Fitting a Minibinder to a YybH Family Protein

How do you hold on to a helical surface where greasy side chains sit among polar and charged ones? Covering nonpolar atoms is favorable, but taking water from a polar group costs energy unless it finds a new partner. That is the problem at our site, on a YybH family protein from Candidatus Binatus sp. All the structures here are models, and every verdict on binding is a prediction drawn from them, with nothing measured.

The target, which may be one domain of the protein: MELSGYWRNMLSVATAVALLSLAPPLARTARAQSPSPASSTATSNENDIRAATLLFYAAFNSALHGNLAPMSAVWSHRPDVTSLSAAGGHAKGWNEVYAGFQNMARLYPGGSIEARDMTVVAGKDMCYSVCIETGQLRSSEGPMVKFNQRATNIFRLEGGSWKLIHHHADSNLNEADASASR

The starting binder, 67 residues long: MEFDFNFDADEDSEEELQKKVKELVPQLDEIIENGKFKDDEEEELVVDVAFDKIRSKLAEYFRKKSQ

Modelled complex:
């Protein structure tokens, strides 16, 4: 059961890494250096940030189920990143941001989050999205609790990739608005 | 990368897209947890490449959706 699918997936990942690492730098590097600019328009950046925002929330869901590797991939690891969680605190630098997601995942082992009503504002090197975060969280001993949070996500272009540098979320005073059909 | 997923601007609503993205994450998590990576650096590279590819496909979905 898991051997055939698992083996095929492992071979595919290893092959992709080998092609990235060992492919002649001239062939791959020249192509990567030359053809990327087509996606640098303002409209293209908006689509990139919409996608990056969805991937952040996918990474968030992975963290809620115990795997923080996707979250680490989404964030910049520079010392100027920050996060303001609805659970409180002001994380400064990647180590504190990561620790914040670790702590959140420990306190709420399970649940889900999704973005609704997303707005993207794209610049050349810095972009942001705002959205409504909705979902469910369960503390280890408690019932599942629905939440509604307003969020801002700021991205910076780093080495050709849009990395998250700031996430701010706060509870909506009227959480019923988020869960009812509005 | 051979993650078997498809984002179709003609068939998938944004709600279906978000559901597909959520479902992709457990598949990626399984591969990462069971992967036989040489070290943490190789694991990070694989995850970065996978997310760049997924992000590209998502951006193309939105490009098509906006006409």
């Amino acid at each position: 059961m898991e051997l055939s699918g698992y083996w095929r997936n492992m071979l595919s990942v290893a092959t992709a890494v080998a092609l990235l690492s060992l492919a002649p730098p001239l062939a791959r590097t020249a192509r990567a250096q030359s053809p990327s600019p087509a996606s640098s328009t303002a409209t293209s950046n908006e689509n990139d940030i919409r996608a990056a925002t969805l991937l952040f929330y996918a990474a968030f869901n992975s963290a809620l189920h115990g795997n923080l590797a996707p979250m680490s991939a989404v964030w910049s690891h520079r010392p100027d990143v920050t996060s303001l969680s609805a659970a409180g605190g002001h994380a400064k630098g990647w180590n504190e941001v990561y620790a914040g997601f670790q702590n959140m995942a420990r306190l709420y082992p399970g649940g889900s989050i999704e973005a609704r009503d997303m707005t993207v504002v794209a610049g050349k090197d810095m972009c942001y999205s705002v959205c409504i975060e909705t979902g469910q969280l369960r503390s280890s001993e408690g019932p599942m609790v629905k939440f509604n949070q307003r969020a801002t996500n700021i991205f910076r272009l780093e080495g050709g990739s849009w990395k998250l540098i700031h996430h701010h979320a706060d509870s909506n005073l009227n959480e019923a608005d988020a869960s009812a059909s509005r | 990368m051979e993650f078997d997923f498809n984002f179709d601007a003609d068939e998938d609503s944004e709600e279906e897209l978000q559901k597909k993205v959520k479902e992709l994450v457990p598949q990626l998590d399984e591969i990462i947890e069971n992967g036989k990576f040489k070290d943490d650096e190789e694991e990070e590279l694989v995850v970065d490449v996978a997310f760049d590819k997924i992000r590209s496909k998502l951006a193309e979905y939105f490009r098509k959706k906006s006409q």

We make each variant from the best design so far, the incumbent, and compare the two. Replacements always refer to the binder. Our first incumbent is the starting design, which the model cannot place on the target with confidence.

Once N34→W + L58→Y is made, the binder is predicted to grip more loosely than the incumbent. Each helix receives an aromatic ring, at 34 in the first and 58 in the second. Neither design has a trustworthy placement, so contacts cannot explain the difference, and we keep the start.

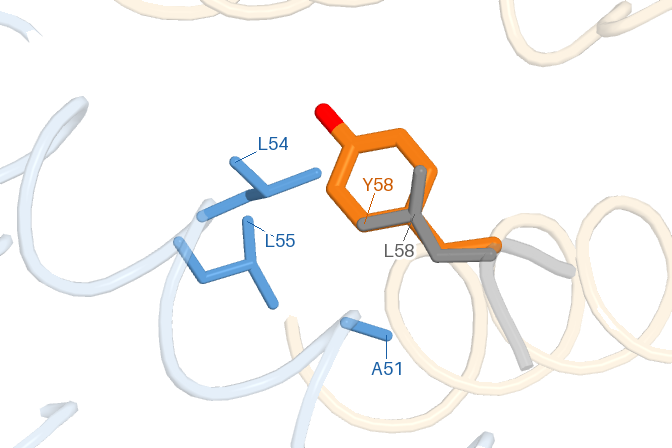
L58→Y near target A51, L54 and L55, with the old side chain gray, the new one orange and target residues blue. Dashes in these pictures mark polar contacts in a single prediction; only those that persist from model to model count as bonds in the text.

The computed call for D29→N + I54→L is a gain. A definite binding arrangement emerges, with binder N29 against target P70 and binder L54 against target L55. Removing a charge may make it easier to approach proline's nonpolar ring, and leucine, branching farther from the backbone than isoleucine, may fit its partner better. We cannot divide the credit, and both pass into the new incumbent.

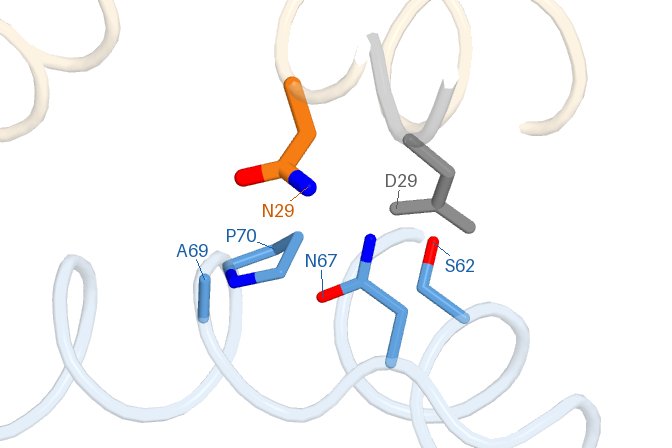
D29→N near target S62, N67, A69 and P70.

The thing to know about D48→A + R55→E is that it greatly strengthens the predicted interaction. Yet two salt bridges disappear from the second helix: binder D48 with target K163, and binder R55 with target D48. The arginine also lay against target A51, A52 and L55. The new glutamate keeps only L55, and the new alanine just grazes target A73.

The binder resettles, and its first helix trades contacts. Q18 leaves target L54, K22 leaves target N61, and V25 moves from target P70 to N61. Meanwhile, binder N29 gains a hydrogen bond to target S62, and I32 meets target N67. Perhaps the salt bridges held the binder in a poorer position. This variant becomes the incumbent.

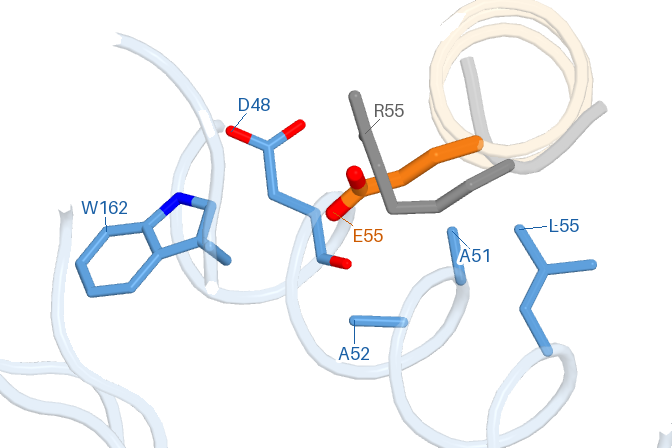
R55→E near target D48, A51, A52, L55 and W162, with the old binder laid onto the new pose.

In silico, the affinity of K22→S + F51→M + Y61→W declines sharply. Binder F51 had covered a nonpolar patch of target L55, P70, A73 and V74. In the shifted complex the methionine finds no lasting partner, and binder I32 leaves target N67. Positions 22 and 61 have no stable contact before or after. Uncovering the patch plausibly costs a lot, but we cannot say which replacement moves the binder. The incumbent stays.

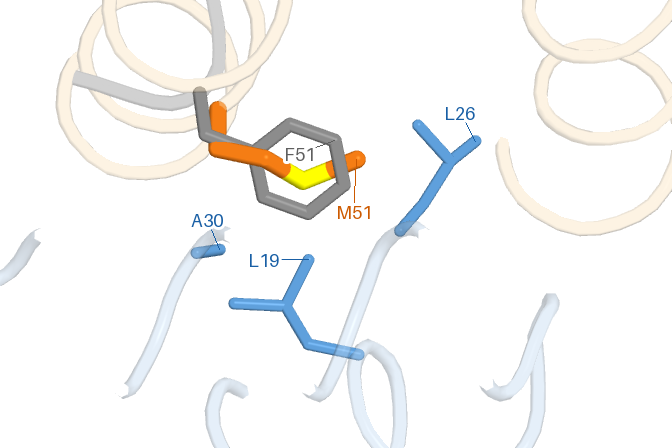
F51→M near target L19, L26 and A30, with the old binder laid onto the new pose.

The V21→A + E41→L change is predicted to hurt binding badly. Binder V21 only brushed target L54 and A58, and E41 had no regular partner, yet the model can no longer place the binder reliably. Such light contacts hardly explain it, and we drop both replacements.

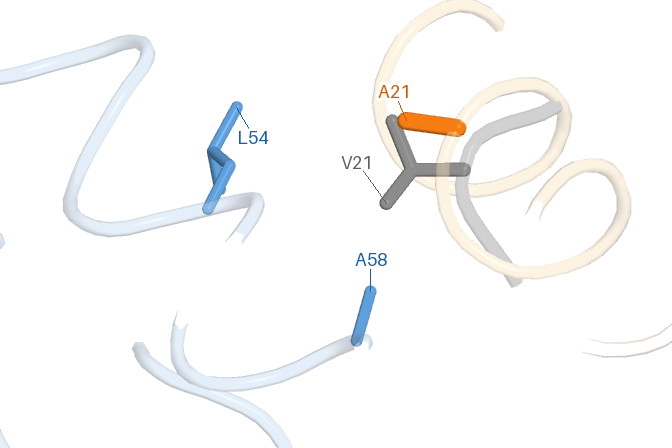
V21→A near target L54 and A58, with the variant laid onto the earlier design's pose.

Versus the incumbent, A48→V + E55→D is expected to bind worse. The larger valine reaches target R31 and A73, the shorter aspartate still touches target L55, and a shift brings binder Q18 back to target L54. Added contacts evidently need not mean a better fit. Both new residues favor helices less than the old ones, which may be the cost. We keep A48 and E55.

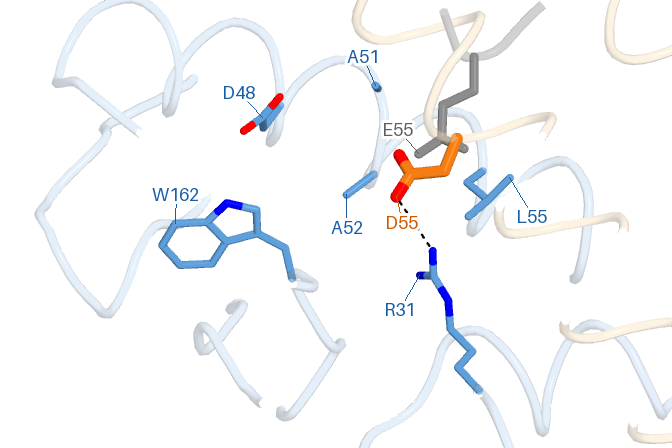
E55→D near target R31, D48, A51, A52, L55 and W162.

With N29→R + E42→L + A48→W, the modelled grip is far looser. No dependable placement remains. Binder N29 had hydrogen-bonded to target S62, A48 sat lightly by target A73, and E42 had no persistent contact. A long arginine may be unable to reproduce that bond, and tryptophan may crowd the alanine's space. All three are discarded.

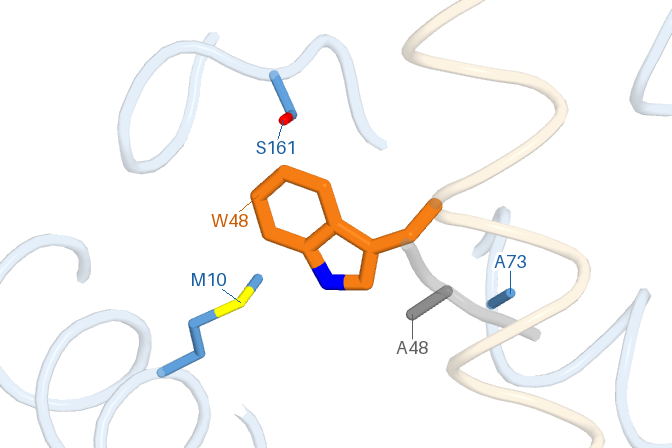
A48→W near target M10, A73 and S161, with the variant laid onto the earlier design's pose.

For L45→I + L58→E, the prediction is a heavy loss. The binder's position again becomes uncertain. Its L45 had no settled contact, but its L58 rested on target A51 and L55. A carboxylate against those nonpolar groups would lose water and gain no partner, making it the likelier culprit. The incumbent stands.

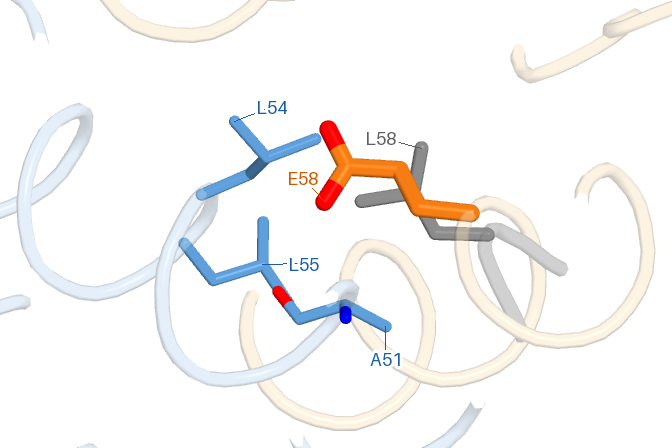
L58→E near target A51, L54 and L55, with the variant laid onto the earlier design's pose.

F51→Y + E55→K + F62→M greatly weakens the computed interaction. The tyrosine keeps target P70 and A73 but loses L55 and V74. Binder F62 had spanned target N47, R50, A51 and L54, whereas methionine reaches only N47. The lysine adds contact with target A52 and hydrogen bonds to S161 and the W162 backbone, but brings its positive charge close to target K163.

As the binder shifts, its Q18 gains target L54, while I32 and V47 leave target N67 and P70. Lost packing and charge repulsion seem to outweigh the new bonds, and nothing carries forward.

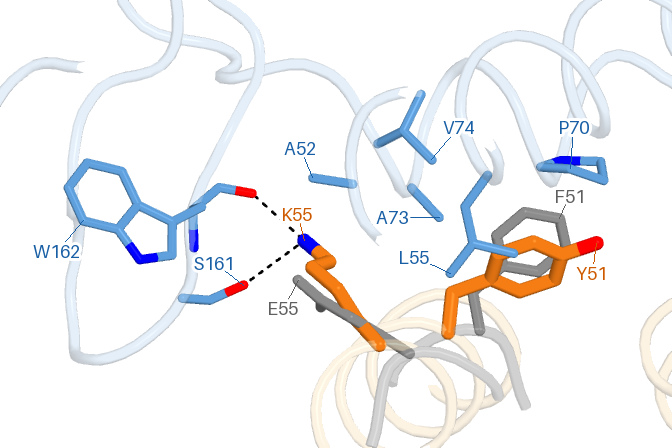
E55→K and F51→Y near target A52, L55, P70, A73, V74, S161 and W162.

The predicted affinity of Q18→R + E44→D + L58→P falls far below the incumbent's. We get no credible arrangement. Binder Q18 only skimmed target L54 and A115, and E44 skimmed target S72. Proline at 58 removes the leucine that covered target A51 and L55, and it lacks the backbone hydrogen a helix needs, so it is the natural suspect. We set the variant aside.

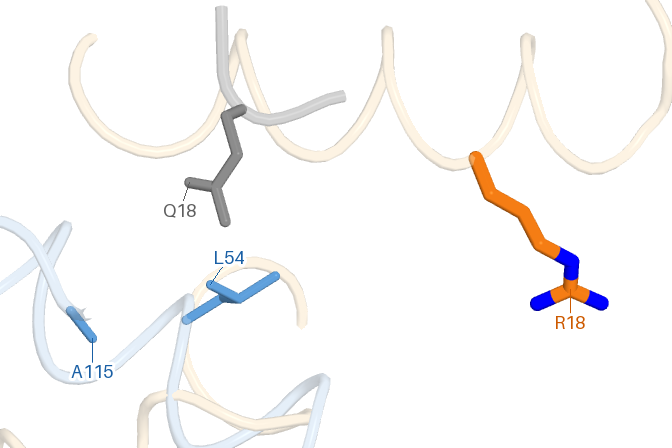
Q18→R near target L54 and A115, with the variant laid onto the earlier design's pose.

The V47→L + D52→V + A59→L change hurts modelled binding severely. The placement is again unreliable. Binder V47 lay on target A69 and P70, D52 hydrogen-bonded to target S161, and A59 just reached target N47, D48 and A51. Valine cannot make that bond, and the two leucines may be too bulky for their places. The incumbent is unchanged.

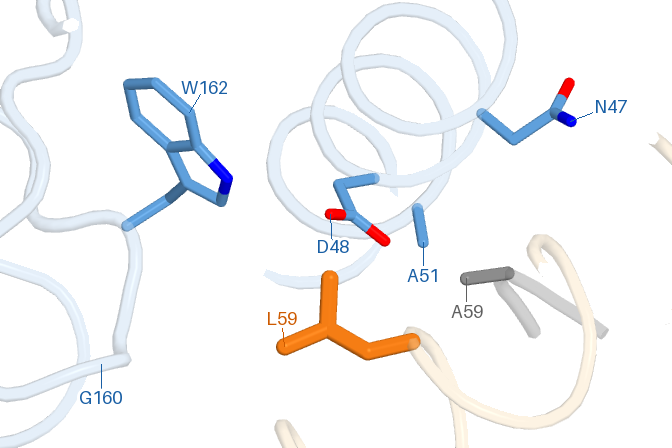
A59→L near target N47, D48, A51, G160 and W162, with the variant laid onto the earlier design's pose.

Against the incumbent, Q18→V + E41→Y is predicted to bind much worse. The binder moves, position 18 loses its faint touch on target L54 and A115, and position 41 still has no consistent partner. These contacts explain little, and we keep neither replacement.

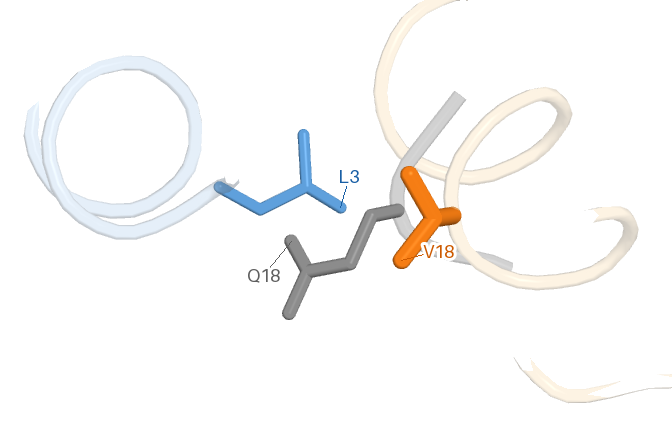
Q18→V near target L3, with the old binder laid onto the new pose.

Once L54→A + L58→F is made, the expected grip loosens greatly. The partners stay the same: target L55 for position 54, and target A51 and L55 for position 58. But the binder shifts, bringing its V21 onto target L54 and A58, and its L24 onto A58. A methyl group and a flat ring may fit around target L55 less snugly than two leucines. The leucines stay.

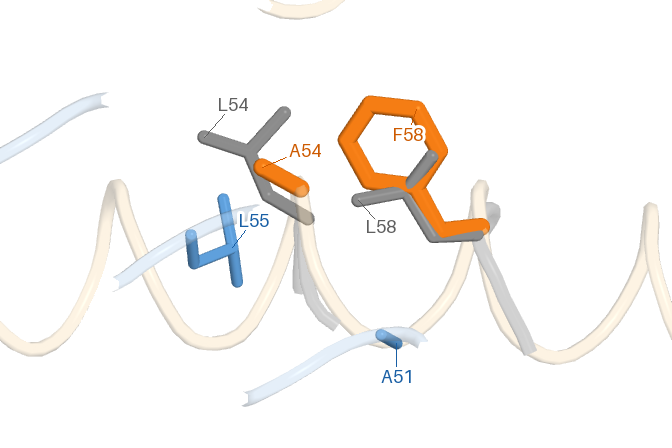
L58→F and L54→A near target A51 and L55, with the old binder laid onto the new pose.

The computed call for F51→A + D52→T is a large loss. Alanine keeps target L55 but gives up P70, A73 and V74, and threonine does not preserve the bond to target S161. In the shifted complex, binder Q18 gains target L54 and binder L58 leaves target L55. Alanine is probably too small to cover the patch, so we retain the incumbent.

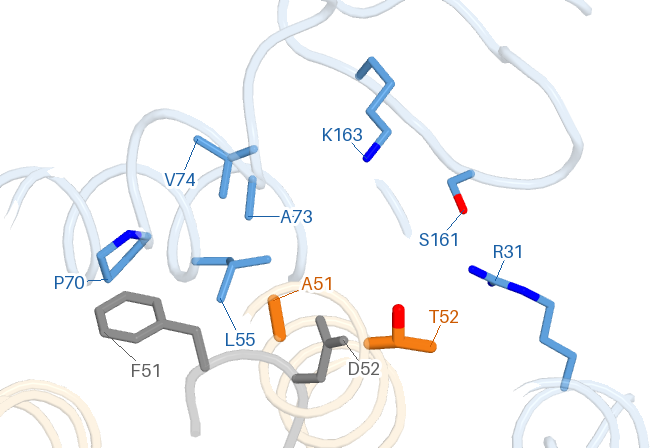
F51→A and D52→T near target R31, L55, P70, A73, V74, S161 and K163.

L45→E + F51→M + D52→R strengthens the predicted interaction. This time the methionine lies on target L55, P70 and A73, trading V74 for A59, perhaps because its flexible chain can follow the surface. Neither binder E45 nor R52 holds a lasting target contact. The bond to target S161 goes, and a shift takes binder L58 off target L55. So that bond is dispensable here, and methionine's fortunes depend on the accompanying replacements. All three enter the new incumbent.

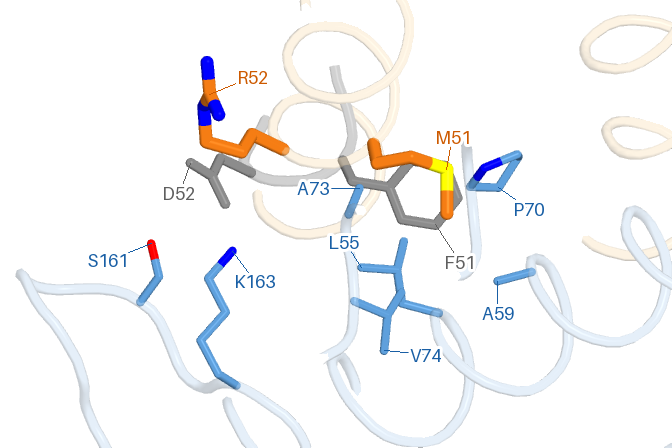
F51→M and D52→R near target L55, A59, P70, A73, V74, S161 and K163.

That design is the best overall, with a confidently modelled interface and far stronger predicted binding than the start. It carries D29→N + L45→E + D48→A + F51→M + D52→R + I54→L + R55→E.

Its sequence: MEFDFNFDADEDSEEELQKKVKELVPQLNEIIENGKFKDDEEEEEVVAVAMRKLESKLAEYFRKKSQ

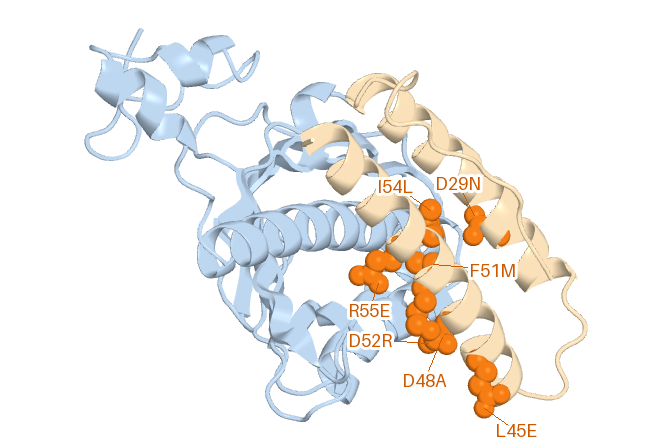
The whole final complex, target pale blue and binder pale orange, with side chains that differ from the start as orange spheres.

What does this target want? The predictions favor a nonpolar face on the binder's second helix. V47 covers target A69 and P70, and a sizable hydrophobic residue at 51, here methionine, bridges target L55, A59, P70 and A73. Binder L54 and E55 meet target L55, binder L58 covers target A51 and L54, and the F62 ring spans target N47, R50, A51 and L54. At the ends, E43 rests on target A69 and S66 hydrogen-bonds to target N47.

On the first helix, they favor aliphatic packing with polar partners alongside. V25 lies on target A58, N61 and S62, while L28 and I32 meet target P70. A neutral N29 hydrogen-bonds to target S62 and N67, E33 bonds to target H65 and N67, and K22 forms a salt bridge with target E114.

The predictions also favor keeping binder positions 48 and 59 small and 55 a glutamate. They lean against alanine or tyrosine at 51, a positive charge at 55, and a charge, proline or aromatic ring at 58. Because the replacements always come in groups, these preferences are inferences. Above all, avoid chasing individual salt bridges or hydrogen bonds at the expense of how both helices sit on the target.